# Reading an antibody interface with a bacterial oxidase-family protein

How can a binder cover exposed aromatic rings while also satisfying the positive charges around them? This site on a bacterial pyridoxamine 5'-phosphate oxidase N-terminal domain-containing protein poses that problem: tryptophans, prolines and a phenylalanine share the surface with lysines and arginines. The binder is an antibody Fv. All structures and binding effects described here are computed, not measured.

Target sequence: MADIPAGFLDLLTQKKAFASLATIQPDGSPQVTPVWFDYTNGVIRVNTAKGRVKARNLSKGAKVALSIMDPDNAYRYIQIRGTVTNETVDGADAHIDSLAKKYIGQDTYPWRGPNETRVMYEITPSATHTMG

Starting Fv: VH: QVQLQQSGPRLVRPSQTLSLTCAISGDSVSKSGVFWSWIRQSPSRGLEWLGRTKLSDKWFDDYAVSVKSRITVNPDTSRNQFTLQLNSVTPEDTALYYCARTDSTKKKPTFAFDYWGQGTLVTVSS VL: QSALTQPASVSGSPGQSITISCTGTSSDDDDESLFSWYQQHPDKAPKVLLYEASKRASGVSSRFSGSKSGNTASLTISGLQAEDQADYHCSSFGIIIPYVFGGGTKLTVL

Modelled complex:
């Protein structure tokens, strides 16, 4: 478990930064996509729906990486390497609603599909690297 | 009935700041769950969303990447209006500018632009 | 930068039905979009017709209908009338890029 450097915590907790989330597919090839996230109790939380490629790549124990660039300064970022340490449907609907509040100021997630099951994934940092 | 009335200059010189005002009647700029946007239209680019502001816990702003470094959308609760400021304009900023409302309230959220101002044609030239 | 692709023009005769397509760039992952359609007569501001791909805005005739399949939205106008001659714009409301508009479609009623 690695601490986030105090000088970069604002990218996780204050700014509306997207995380570029890198995952490994079953065939060993990488996938990188921008995601919404939050940071609480030492873990990064992301949310997706069952059946998405990202959901299949985020099994508990999966190795992942994130790049979080300052939306106001392209030369400032934090890289985080980590492991998926939890996946749950419990509270996942509330979590995606809280992310909608953070990123678009909306109380509820507006893109909810019919019969969709949201899943929350917790990522525990193991290493960090910063620039800026 | 909600009405959006635009005002502002029709001619702006390159490198200057374009400033437009959208006055609101029949609604409040500080109404919870409503986005206030600026959109422009040109023959070469069509309709282009520029940015918005919304009151939630505090004023929440979003800007299009293409103009993010140059744009500010400002609410003015005392005058019930909101403004566009676009810095460092070039002739490519010549367009018909609209203000618009998006209803994202819990009752009937549409996430569409349900009310539009009348439009202000702004020419940027020397 | 992914735009929404619309045909530049369509035409039809009074009484016919026409369909205008709007296609965005697809994502394999979390790319959900809420599509809207707008009608714009010359020298007028756009007016919302449909939201959430298929829901009619207040006061919009049932002659206007919409559908969505994947990242393609379709606007269908049945029983064409002369006053339907206008420009038609689609837009999407998305997670990463809040609002994107299509290039517009000019409908001519012959």

Binder residues carry HC (heavy chain) or LC (light chain), and other numbered residues belong to the target. Numbering is sequential along each chain. Each candidate is made from and compared with the baseline, the best design so far.

## Candidate 1

What follows from HC Arg52 to Val in CDR-H2?

Result: The modelled interface deteriorates. The arginine only grazes target Ile104, and the variant cannot be placed reliably, so the contacts leave the loss unexplained.

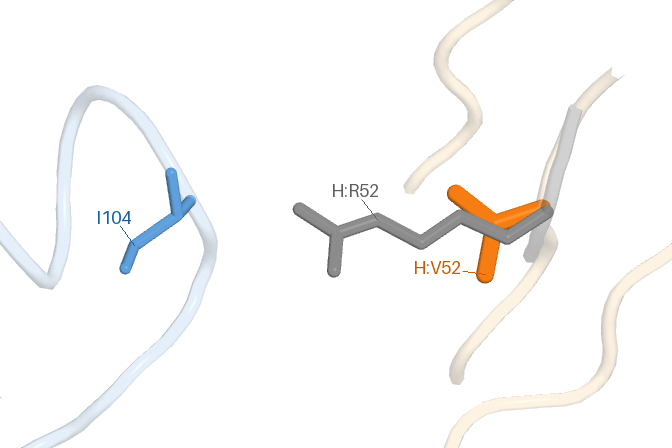
HC Arg52 to Val near target Ile104, overlaid on the baseline pose, with the old side chain gray, the new one orange and the target blue. Here and below, any dashes link polar atoms that lie close in one sampled model; the text goes by what most predictions agree on, which may be fewer bonds.

## Candidate 2

How does HC Phe60 to Tyr in CDR-H2 fare alongside LC Ile95 to Gln in CDR-L3?

Result: The pair is predicted to impair binding severely. In the baseline, HC Phe60 rests against target Lys16 and the stretch from Lys102 to Gly105, while LC Ile95 meets Trp36 and Trp111. Added polarity may disturb this packing, but no dependable pose emerges and neither substitution is isolated.

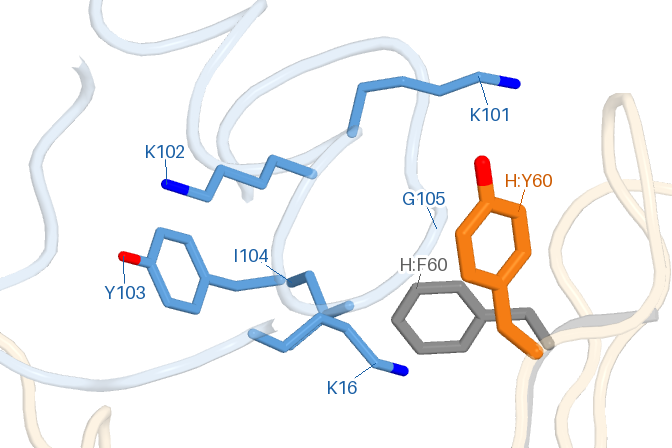
HC Phe60 to Tyr beside target Lys16 and Lys101 through Gly105.

## Candidate 3

What happens with HC Phe111 to Asn in CDR-H3 and LC Asp29 to Tyr in CDR-L1?

Result: The modelled interface deteriorates sharply. The phenylalanine covers target Gln106 and Pro110, and the aspartate forms a salt bridge with Lys54. Losing the ring, the charge or both could be responsible, although the variant's placement is uncertain.

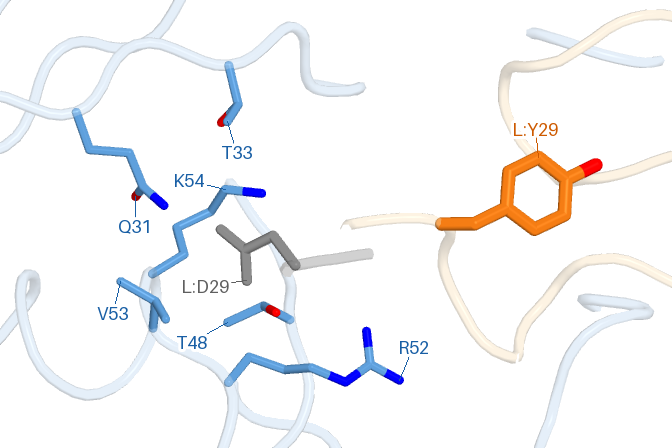
LC Asp29 to Tyr overlaid on the baseline pose, near target Gln31, Arg52, Val53 and Lys54.

## Candidate 4

What does LC Asp28 to Tyr do in CDR-L1?

Result: It is predicted to impair binding greatly. The aspartate merely brushes target Val53, and the variant has no reliable pose. Direct contacts do not explain so large an effect; loop shape or overall charge may matter.

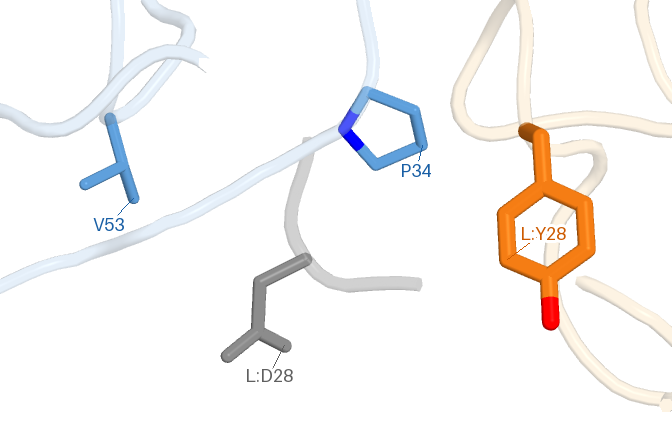
LC Asp28 to Tyr overlaid on the baseline pose, near target Pro34 and Val53.

## Candidate 5

What comes of LC Ser33 to Pro in CDR-L1 with LC Ile95 to Pro in CDR-L3?

Result: The modelled interface improves greatly, and this becomes the baseline. LC Pro95 retains the packing against target Trp36 and Trp111 and adds a backbone hydrogen bond to Trp36. LC Pro33, like the serine, hardly reaches Trp111.

Nearby, LC Asp31 gains packing and a hydrogen bond with Tyr109, while LC Glu32 leaves both Trp111 and the like-charged Glu116. Proline restricts the backbone and may settle these loops favorably, though the credit belongs to the pair.

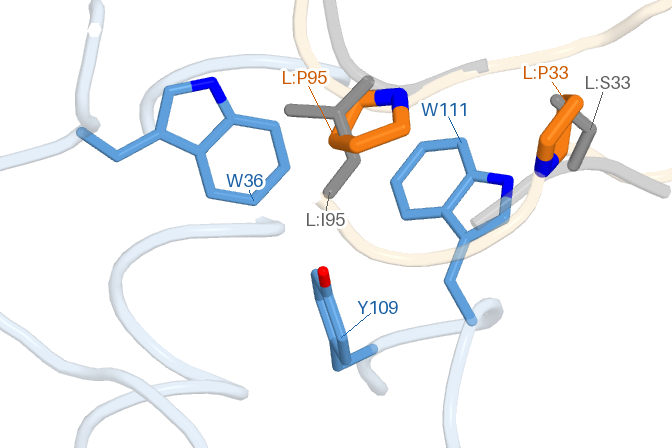
LC Ile95 to Pro and LC Ser33 to Pro with target Trp36, Tyr109 and Trp111.

## Candidate 6

How does the design respond to HC Phe111 to Lys in CDR-H3 and LC Ile96 to Tyr in CDR-L3?

Result: Together they are predicted to impair binding severely. The original side chains lie against target Gln106 and Pro110, and against Phe18 and Pro34, respectively. A charge or hydroxyl may suit these patches poorly, but there is no trustworthy pose to check.

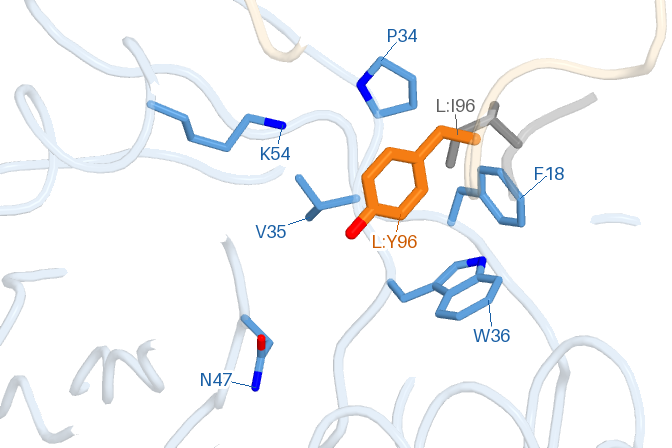
LC Ile96 to Tyr near target Phe18, Pro34, Val35 and Trp36.

## Candidate 7

What is the effect of LC Pro33 to Met in CDR-L1?

Result: Predicted binding is about the same, so proline stays. Both residues only skim target Trp111. Neighboring salt bridges shuffle, with LC Glu32 taking over Arg52 from LC Asp31 and LC Asp30 releasing Lys54. Proline itself seems dispensable here.

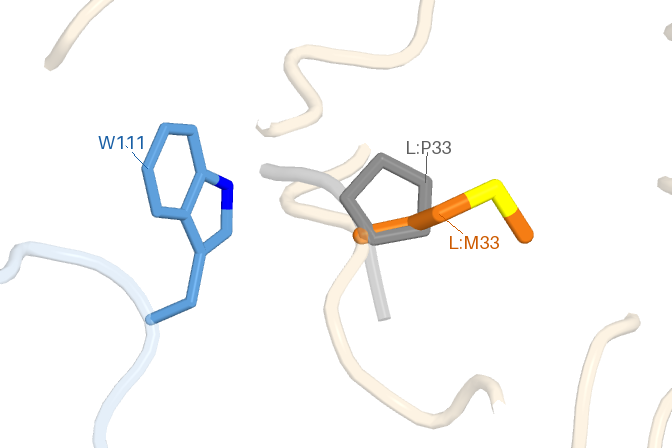
LC Pro33 to Met beside target Trp111.

## Candidate 8

How does HC Ser104 to Gly in CDR-H3 compare?

Result: The modelled interface holds steady, and serine is retained. Its hydrogen bond to target Gln106 gives way to one from the glycine backbone, which suggests that the hydroxyl is optional.

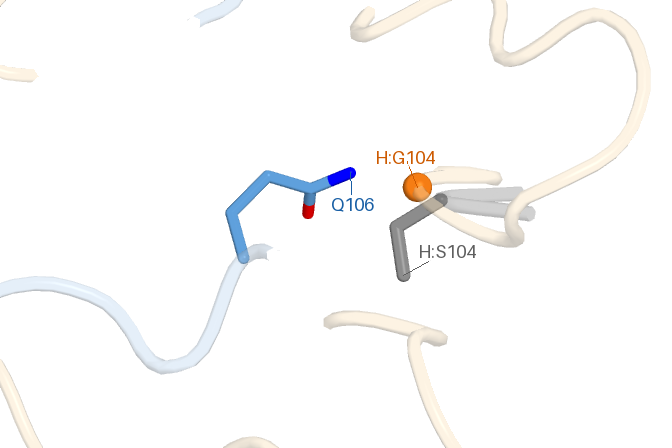
HC Ser104 to Gly beside target Gln106.

## Candidate 9

What follows from LC Phe93 to Leu in CDR-L3?

Result: This substitution is predicted to impair binding. Leucine preserves both the packing and the backbone hydrogen bond with target Trp111, but salt bridges elsewhere to Lys54, Asp72 and Lys101 disappear. The local contacts offer no explanation; perhaps the larger ring helps seat the whole Fv.

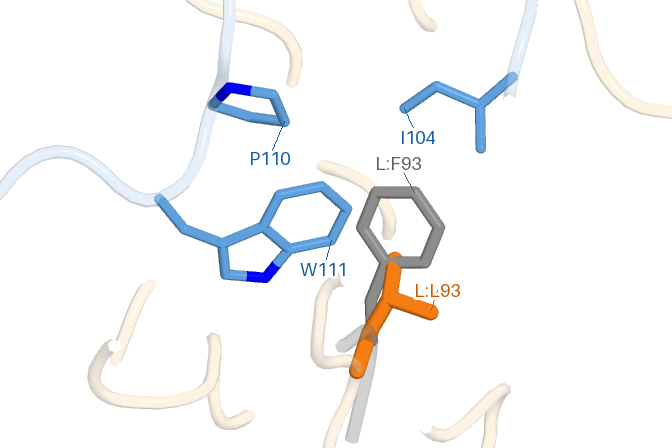
LC Phe93 to Leu with target Ile104, Pro110 and Trp111.

## Candidate 10

What does LC Pro98 to Leu do in CDR-L3?

Result: The modelled interface improves, and leucine joins the baseline. Proline has no lasting target contact, whereas leucine reaches Ile104, plausibly burying more nonpolar surface. HC Phe60 also gains packing with Lys102 and LC Phe93 with Pro110, although LC Asp30 loses its salt bridge to Lys54.

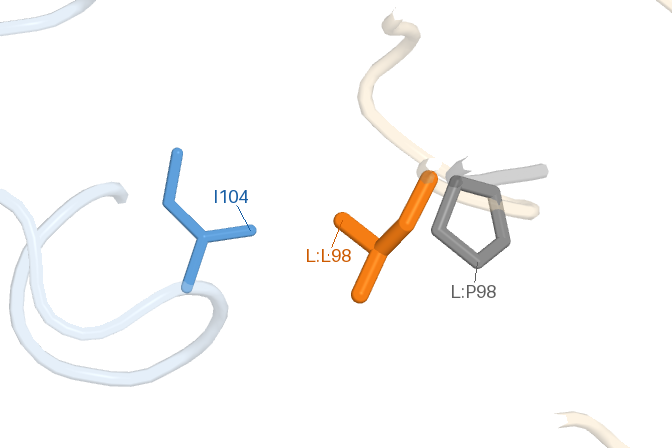
LC Pro98 to Leu beside target Ile104.

## Candidate 11

What happens when HC Ser104 to Tyr in CDR-H3 accompanies LC Asp31 to Trp in CDR-L1?

Result: Predicted binding scarcely changes, and neither is kept. Tyrosine trades a backbone hydrogen bond to target Gln106 for packing. Tryptophan keeps contact with Trp111 but gives up Tyr109 and the salt bridges to Arg52 and Arg118. Relief of repulsion near Glu116 and new contacts, including a salt bridge from LC Asp28 to Lys54, may compensate.

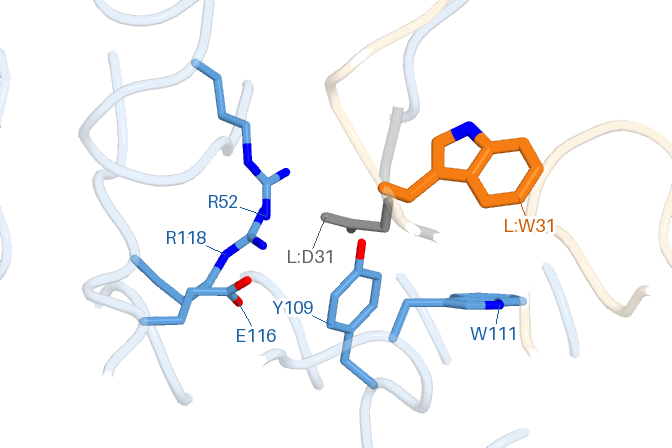
LC Asp31 to Trp among target Arg52, Tyr109, Trp111, Glu116 and Arg118.

## Candidate 12

How do LC Leu34 to Trp in CDR-L1 and LC Gly94 to Ile in CDR-L3 fare together?

Result: The modelled interface deteriorates greatly. Tryptophan keeps leucine's contact with target Trp111 and adds packing and a hydrogen bond at Pro110, while LC residue 94 remains marginal. Other contacts form too, but HC Phe60 loses Lys102, LC Phe93 loses Pro110, and HC Ser104 loses its backbone bond to Gln106. The combined bulk may displace well-fitted neighbors.

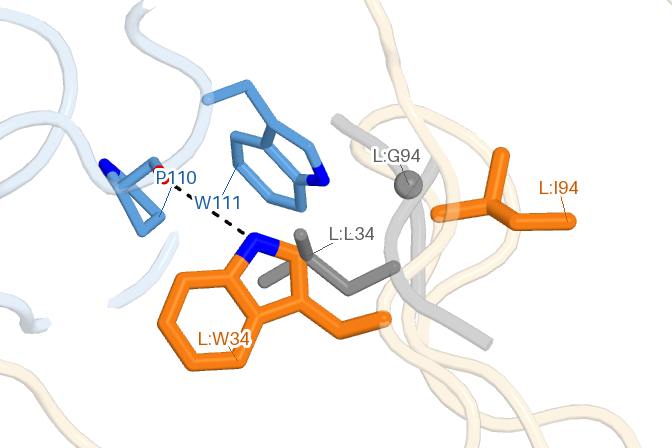
LC Leu34 to Trp and LC Gly94 to Ile near target Pro110 and Trp111.

## Candidate 13

What comes of HC Ser104 to Thr in CDR-H3 with LC Pro95 to Gln in CDR-L3?

Result: The modelled interface is about as good, and the baseline stands. Threonine still hydrogen-bonds to target Gln106. Glutamine maintains packing with Trp36 and Trp111 and bonds to Tyr109, while LC Leu98 loses Ile104. Tolerance of glutamine here casts suspicion on HC Tyr60 in candidate 2, although the backgrounds differ.

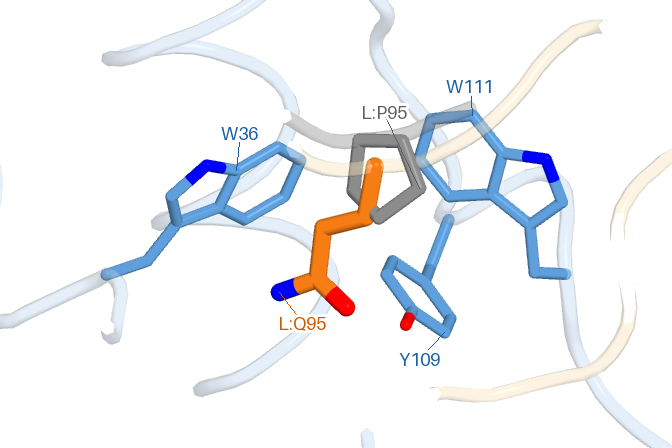
LC Pro95 to Gln with target Trp36, Tyr109 and Trp111.

## Candidate 14

What is the effect of LC Glu32 to Ile in CDR-L1?

Result: Predicted binding stays level, so glutamate remains. Either side chain only grazes target Trp111, and LC Phe93 loses contact with Pro110 at no evident cost. This particular charge appears to contribute little in this baseline.

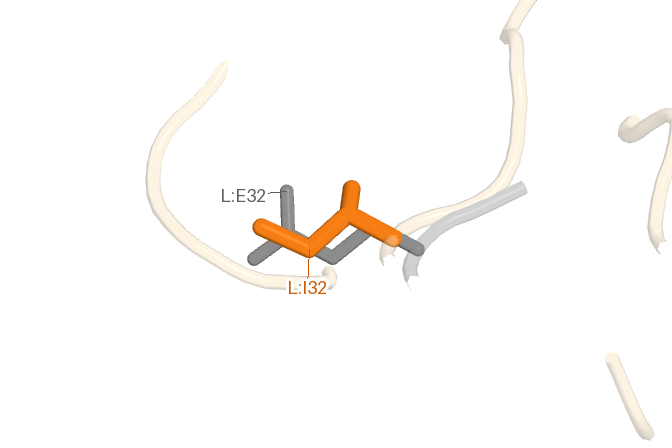
LC Glu32 to Ile, with no target residue near enough to be drawn.

## Candidate 15

How does LC Asp31 to Gly in CDR-L1 compare?

Result: The modelled interface deteriorates. Aspartate pairs with target Arg52 and Arg118, hydrogen-bonds to Tyr109 and lies against Tyr109 and Trp111. Glycine makes only glancing contact, and LC Asp29 and HC Ser104 lose hydrogen bonds too. Unlike the tryptophan in candidate 11, glycine offers no packing to offset the missing charge, which may explain the difference.

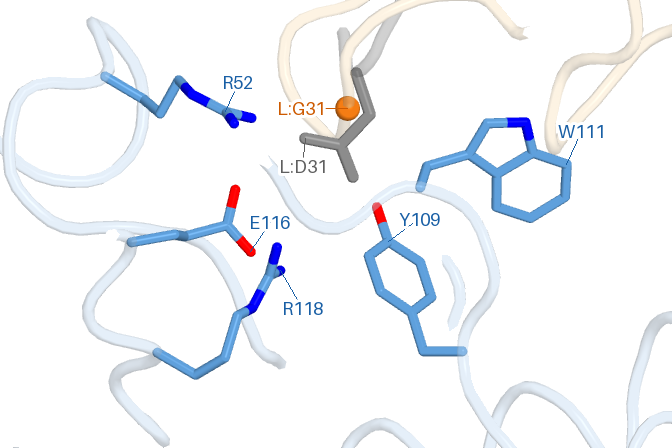
LC Asp31 to Gly among target Arg52, Tyr109, Trp111, Glu116 and Arg118.

## Candidate 16

What follows from HC Phe60 to Gln in CDR-H2 plus HC Phe111 to Lys in CDR-H3?

Result: The combination is predicted to impair binding severely. Glutamine replaces broad packing over target Lys16 and Lys102 through Gly105 with a hydrogen bond to the Gly105 backbone. Lysine keeps Pro110 but loses Gln106, which HC Phe35 now meets. Lost aromatic packing is a likely cause, with each substitution's share unknown.

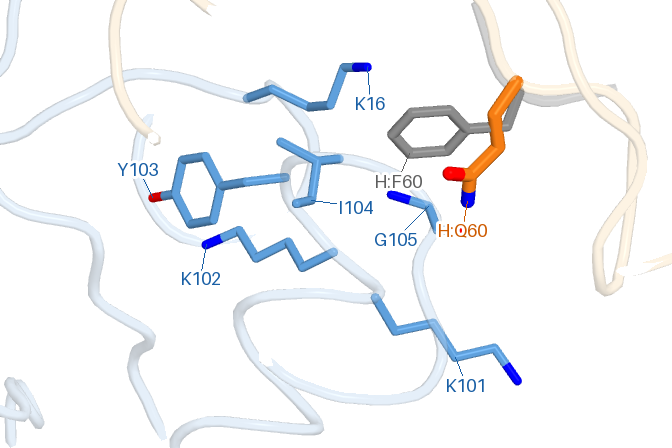
HC Phe60 to Gln beside target Lys16 and Lys101 through Gly105.

## Candidate 17

What does LC Ile96 to Phe do in CDR-L3?

Result: It is predicted to improve binding and enters the baseline. Phenylalanine keeps the contacts with target Phe18 and Pro34 and extends to Val35 and Trp36, while LC Asp29 gains packing against Arg52. The ring probably fills this nonpolar patch better. The loss in candidate 6 may therefore reflect the tyrosine hydroxyl or the accompanying HC Lys111 more than ring size.

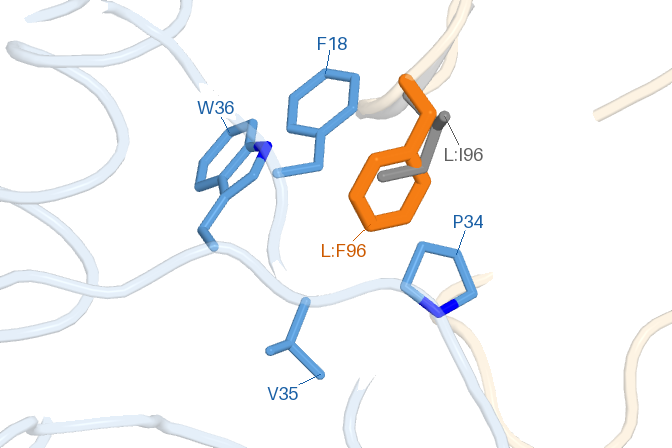
LC Ile96 to Phe with target Phe18, Pro34, Val35 and Trp36.

## What this target wants from a binder

Candidate 17 is the best overall, with a modelled interface far better than the starting one. It carries LC Ser33 to Pro, LC Ile95 to Pro, LC Ile96 to Phe and LC Pro98 to Leu.

Final Fv: VH: QVQLQQSGPRLVRPSQTLSLTCAISGDSVSKSGVFWSWIRQSPSRGLEWLGRTKLSDKWFDDYAVSVKSRITVNPDTSRNQFTLQLNSVTPEDTALYYCARTDSTKKKPTFAFDYWGQGTLVTVSS VL: QSALTQPASVSGSPGQSITISCTGTSSDDDDEPLFSWYQQHPDKAPKVLLYEASKRASGVSSRFSGSKSGNTASLTISGLQAEDQADYHCSSFGPFILYVFGGGTKLTVL

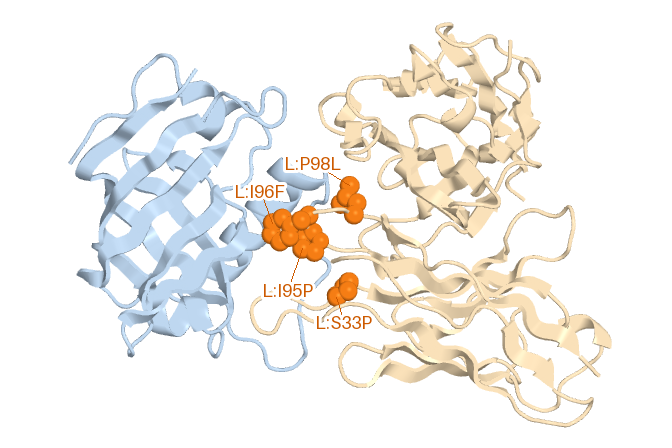
The whole final complex, with the target pale blue, the binder pale orange and side chains that differ from the start as orange spheres.

The predictions favor a largely nonpolar CDR-L3: phenylalanine at LC 93 against target Pro110 and Trp111, phenylalanine at LC 96 over Phe18 and Pro34 through Trp36, and leucine at LC 98 reaching Ile104. At LC 95, proline fits against Trp36 and Trp111, and glutamine also appears acceptable. They favor retaining HC Phe60 and HC Phe111 as well, though that evidence comes from paired substitutions.

For the basic patch, the models favor an acidic CDR-L1, with LC Asp29 facing Lys54 and LC Asp31 facing Arg52 and Arg118. LC 32, LC 33 and HC 104 tolerate the alternatives tried.

The predictions argue against polar replacements for the interface phenylalanines, glycine at LC 31, and simultaneous bulk at LC 34 and LC 94. They also favor keeping HC Arg52 and LC Asp28, whose replacements are costly even though both scarcely meet the target in the starting model.